# Reshaping a minibinder for a Tsukamurella kinase

The starting design is a helical minibinder of 91 residues, set against a non-specific serine/threonine protein kinase from Tsukamurella.

Starting binder: MKRKKIEFYDLLESQDPFGRYNIIALFMLFEAIMERIERLIENGEKPDPESLKESLERHIKVLEEEFPEFEDDENFKKGIKLLKEFYGLEQ

Target, possibly a single domain of the kinase: MNAAVTTAAALLAVRGTLSAELVVDIVGAIADQLDSWATEGLVYGTVQSSEIDVLLDGDVLVAAALTGFPSPPEVLRPTVLMANARYIAPELLRGNPFSPSVDQYSLACTAFELMTGTEPFAAGTVAETMARAGRGVVPAADLPGDLGVVLATALAPDPHDRYESAGEFAAALRRAVWDHHAPG

All structures and binding outcomes here are computed predictions, not laboratory measurements.

The binder's helix 2 lays Ile23, Ile24, Phe27 and Met28 across a nonpolar target surface that includes Pro78, Met82 and Leu93. Helix 1 reaches target Arg77 and Thr79, helix 3 follows the target from Thr125 to Arg135, and the next loop and helix 4 meet target Leu93 and Arg94. Each trial mutates the best design so far, called the parent, and is compared with it.

## Trial 1: I23E and R58A

How would predicted binding shift if the binder took on I23E and R58A?

Result: It would likely weaken sharply, so the parent stays. Binder Ile23 rests against target Pro78, whereas Glu23 meets Leu81, placing a charge beside a nonpolar side chain. Binder Ala58 also gives up arginine's salt bridge to target Glu128. Either change could account for the loss.

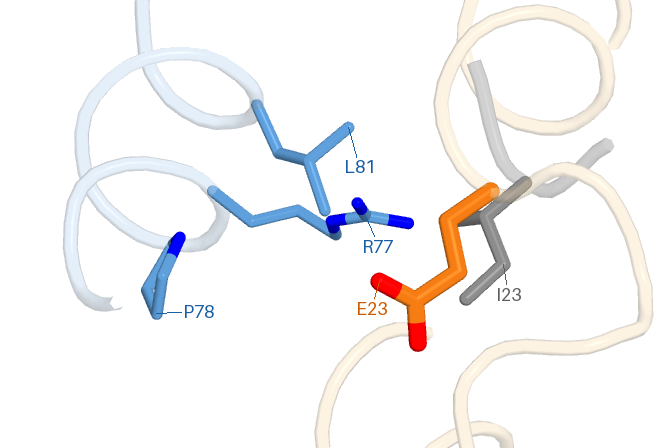
I23E near target Arg77, Pro78 and Leu81, with the old side chain gray, the new one orange and target residues blue. In every panel, a dashed line is a polar contact in that particular model; a bond that most other predictions lack is treated as absent in the text.

## Trial 2: Y21H

Up, down or flat: where does Y21H send predicted binding?

Result: Up, and Y21H is carried forward. The binder's histidine touches target Leu93 and Gly95, just as tyrosine does. A smaller ring may fit more comfortably, but the contacts do not explain the gain.

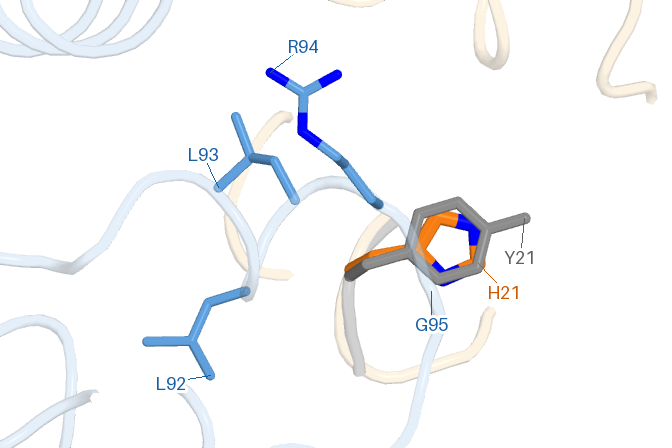
Y21H beside target Leu93, Arg94 and Gly95.

## Trial 3: I24N

What is the expected effect of I24N on binding?

Result: It is expected to diminish binding greatly and is dropped. In the parent, binder Ile24 contacts both Pro78 and Leu93 of the target, while the variant cannot be placed reliably. Asparagine is similar in size but polar, and its amide probably finds nothing here to repay the cost of shedding water.

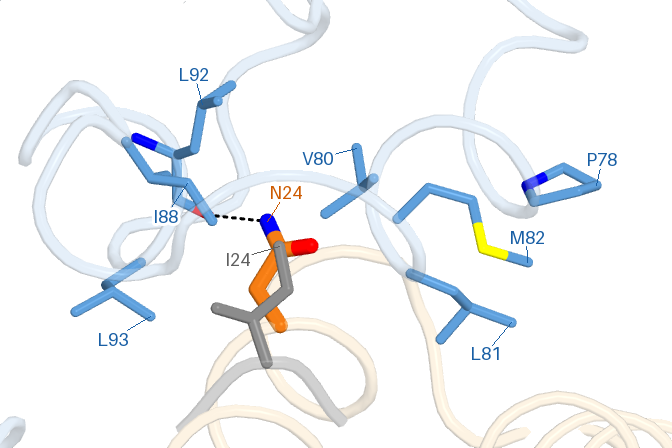
I24N among target Pro78, Leu81, Ile88 and Leu93.

## Trial 4: E13L

Is the E13L variant predicted to be a stronger binder?

Result: No, it is predicted to bind about as well, and the parent stays. On binder helix 1, Glu13 forms a salt bridge with target Arg77 and hydrogen bonds with Thr79, whereas Leu13 makes no lasting contact. These polar links may be worth little because water competes for them, or shifts elsewhere may compensate.

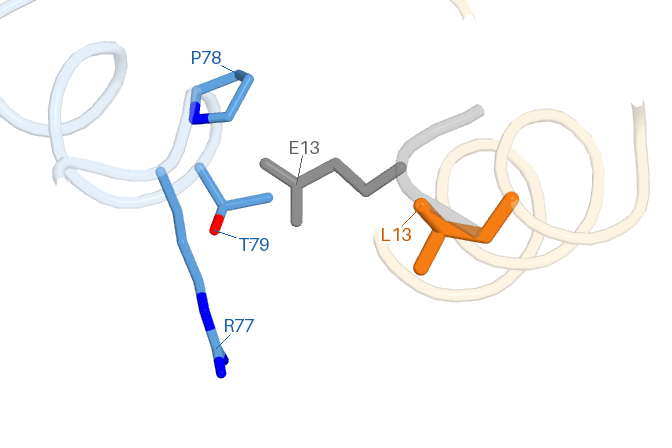
E13L near target Arg77, Pro78 and Thr79.

## Trial 5: Y9K, R39L and E66R

Do Y9K, R39L and E66R make the binder less effective?

Result: Yes, predicted binding is far weaker, and none is kept. In the parent, Tyr9 leans on target Thr79, Arg39 grazes target Gly124, and Glu66 on helix 3 forms a salt bridge with target Arg135. The variant has no dependable placement. Arg66 may repel Arg135, but its effect cannot be separated from the other mutations.

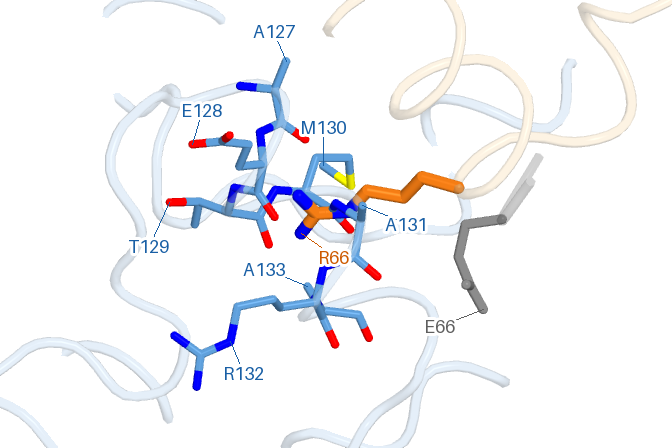
E66R near target Met130, Ala131 and Arg132, with the variant laid onto the parent's pose.

## Trial 6: E35W and V62W

How would predicted binding shift with E35W and V62W?

Result: It would probably stay about level, so neither is adopted. Binder Glu35 and Val62 only skim the target. Trp35 lies against target Gly124 and Thr125, hydrogen bonding to the Gly124 backbone, and Trp62 meets target Glu128 as binder His59 loses its packing there. Extra bulk along this fairly polar edge seems to buy little.

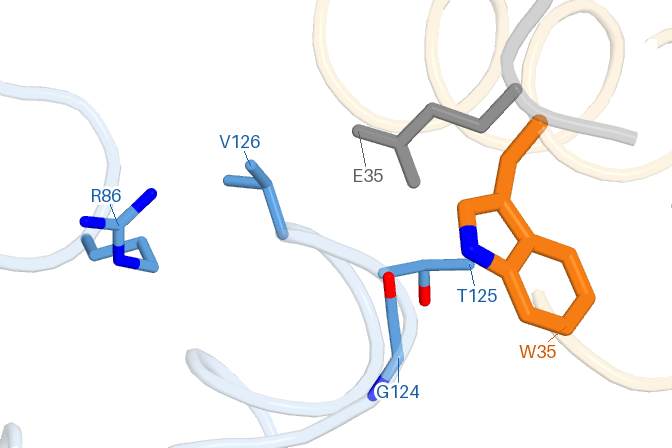
E35W beside target Arg86, Gly124, Thr125 and Val126.

## Trial 7: E13K and E66R

Does predicted binding go up, go down or stay flat with E13K and E66R?

Result: Down, by a wide margin, and the parent stays. The binder's two glutamates pair with target Arg77 and Arg135, and reversing both charges leaves the bound arrangement uncertain. Since E13L removes one bridge harmlessly, repulsion is a plausible cause, although neither reversal is tested alone.

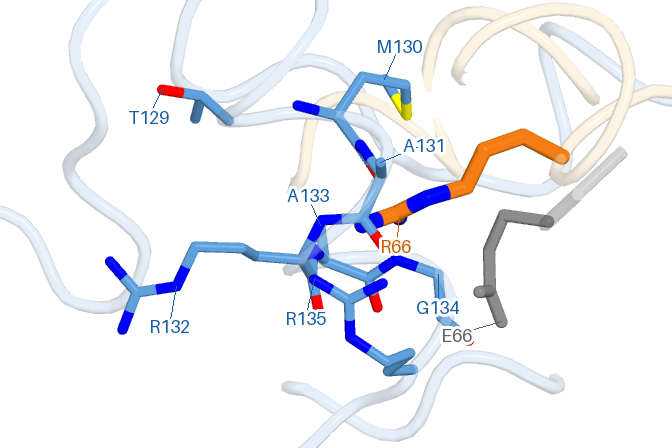
E66R near target Ala131, Gly134 and Arg135, with the variant superimposed on the parent's pose.

## Trial 8: L63T and E66S

In short, what should we expect from L63T and E66S?

Result: They are expected to weaken binding severely and are discarded. On binder helix 3, Leu63 contacts target Ala127 and Met130, while Glu66 contacts Ala131 and Arg135. No trustworthy placement emerges for the variant. Trading leucine for small, polar threonine may spoil nonpolar packing, though serine could also contribute.

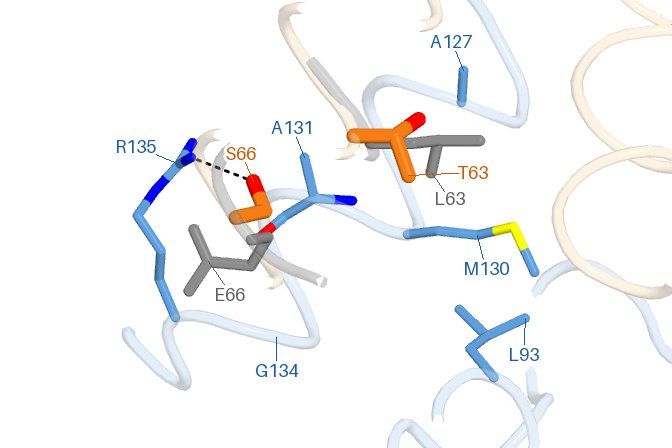
L63T and E66S near target Ala127, Met130, Ala131 and Arg135.

## Trial 9: R20E

Does R20E give a stronger predicted binder?

Result: No, it is predicted to be much weaker, so Arg20 stays. This helix 2 arginine donates hydrogen bonds to the target backbone at Pro73 and Leu76 and lies against Pro78 and Phe98. Glu20 keeps only the Phe98 contact. A carboxylate cannot donate to backbone carbonyls, which probably explains much of the loss.

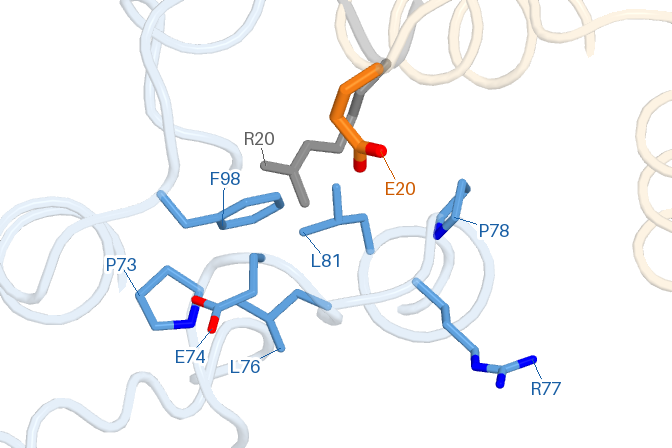
R20E among target Pro73, Leu76, Pro78 and Phe98.

## Trial 10: E31W

Does E31W leave the binder less effective?

Result: Yes, modelled binding is weaker, and the mutation is dropped. Glu31, on binder helix 2, only brushes target Met82 and Val126. Trp31 settles against Met82 and Ala85, but binder Leu63 loses contact with target Met130. The large ring may disturb the fit more than it adds.

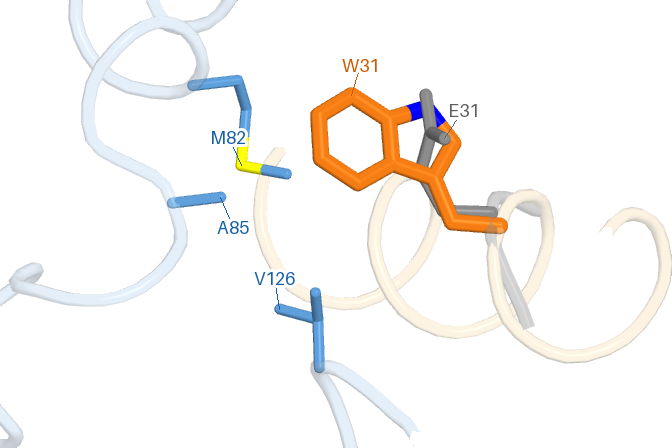
E31W beside target Met82, Ala85 and Val126.

## Trial 11: K5F and E69H

How would predicted binding respond to K5F and E69H?

Result: It would probably strengthen, and both join the parent. On binder helix 1, Phe5 reaches target Thr79, where lysine has no stable contact. On helix 4, Glu69 hardly meets target Arg94, whereas His69 rests against it and hydrogen bonds to the Leu93 backbone. Either addition may help, and the gain comes despite binder Glu13 losing its links to target Arg77 and Thr79.

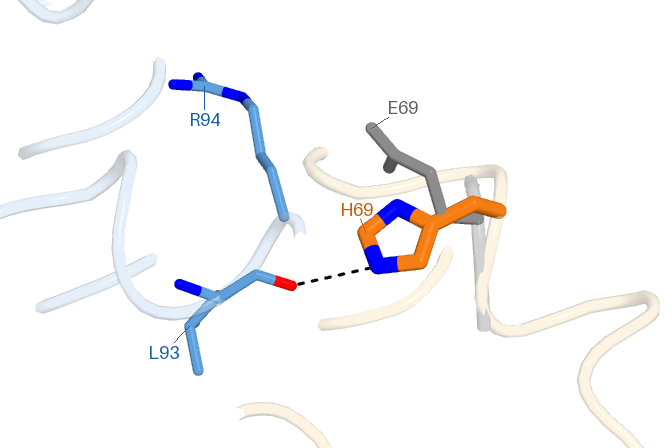
E69H beside target Leu93 and Arg94.

## Trial 12: A25Q and M28F

Up, down or flat: how do A25Q and M28F affect predicted binding?

Result: Steeply down, so neither is kept. Binder Ala25 sits just within reach of target Leu93, and Met28 nestles among target Leu93, Val126, Ala127 and Met130. The variant cannot be positioned with confidence. Both replacements are bulkier, so either might crowd the middle of the interface.

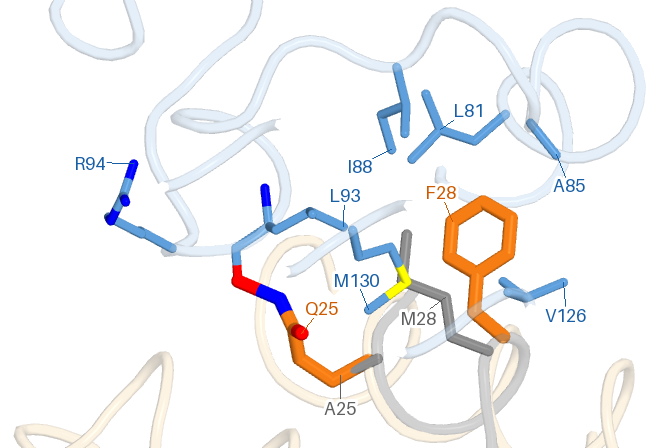
A25Q and M28F among target Ile88, Leu93, Val126 and Met130.

## Trial 13: R20Q and F27I

What effect on binding is expected from R20Q and F27I?

Result: A large decline is expected, and the parent stays. Binder Gln20 keeps target Phe98 but loses arginine's contact with Pro78 and its hydrogen bond to the Pro73 backbone. Binder Ile27 retains phenylalanine's contact with target Met82 and adds Pro78. Together with R20E, this casts suspicion on losing the arginine, without clearing F27I.

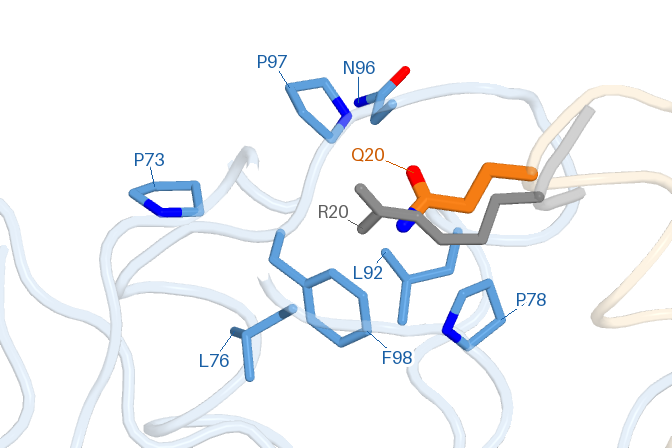
R20Q near target Pro73, Leu76, Pro78 and Phe98.

## Trial 14: E66T

Is the E66T variant expected to bind more strongly?

Result: No, its predicted binding is about the same, and Glu66 is retained. Binder Thr66 loses the salt bridge to target Arg135 but still touches Ala131 and gains Gly134. The bridge therefore looks dispensable. The earlier losses involving this position more likely reflect the particular replacements or their companion mutations.

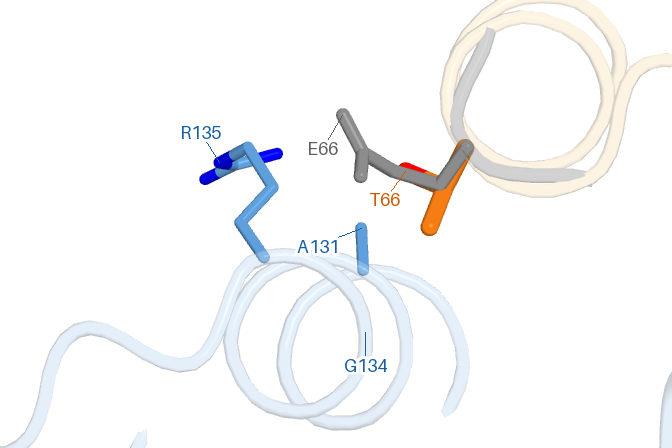
E66T beside target Ala131, Gly134 and Arg135.

## Trial 15: F27L, M28I and A32V

Do F27L, M28I and A32V render the binder less effective?

Result: No, it is predicted to be more effective, and all three are kept. Along binder helix 2, Leu27 holds target Met82 and adds Pro78. Ile28 trades target Met130 for Met82 while keeping Leu93, Val126 and Ala127. Val32 meets target Ala127, whereas alanine only grazes Thr125. Binder Glu35 also gains a salt bridge to target Arg86. The branched side chains may fit this nonpolar surface more closely, but none can be credited alone.

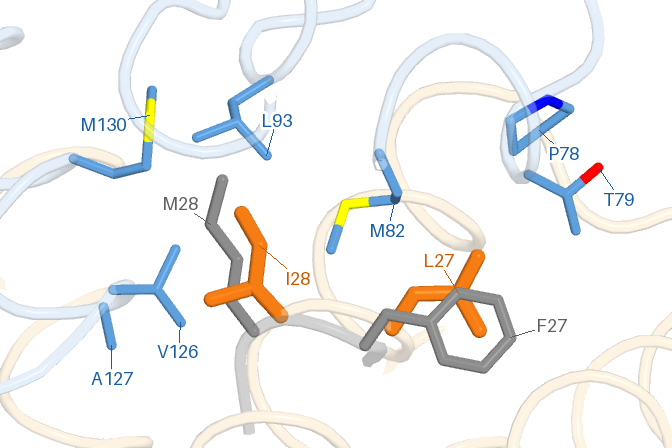
F27L and M28I among target Pro78, Met82, Leu93, Val126 and Ala127.

## What this target wants from a binder

The best design carries K5F, Y21H, F27L, M28I, A32V and E69H. It is predicted to bind far better than the start, with a confidently modelled interface.

Final binder: MKRKFIEFYDLLESQDPFGRHNIIALLILFEVIMERIERLIENGEKPDPESLKESLERHIKVLEEEFPHFEDDENFKKGIKLLKEFYGLEQ

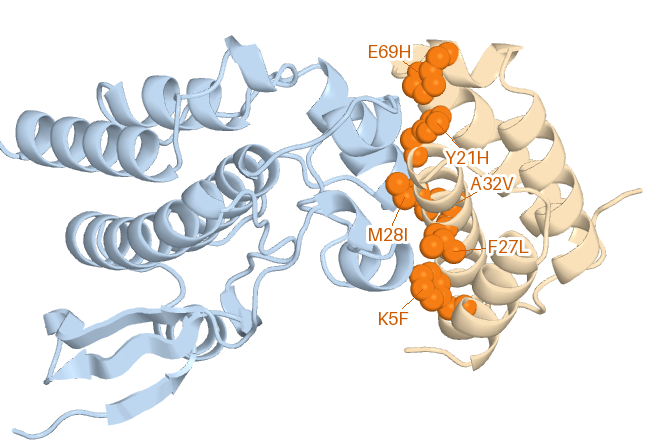
The final complex, with the target pale blue, the binder pale orange and side chains that differ from the start as orange spheres.

The predictions favor a nonpolar face on binder helix 2, where Ile23, Ile24, Leu27, Ile28 and Val32 cover target Pro78, Met82, Leu93, Val126 and Ala127. They also favor arginine at binder position 20, donating hydrogen bonds to the target backbone around Pro73. Binder Leu63, Phe67 and Phe70 extend the nonpolar contact, although none is tested alone.

Around this core, the predictions prefer binder His21 and, as a pair, Phe5 and His69. The salt bridges from binder positions 13 and 66 each appear optional, but every variant containing Arg66 fares much worse.

They argue against polar replacements on the nonpolar face, most clearly at binder position 24, and against giving up Arg20, enlarging positions 25 and 28 together, or placing tryptophan at 31. On this surface, the predictions seem to reward close fit more than added bulk.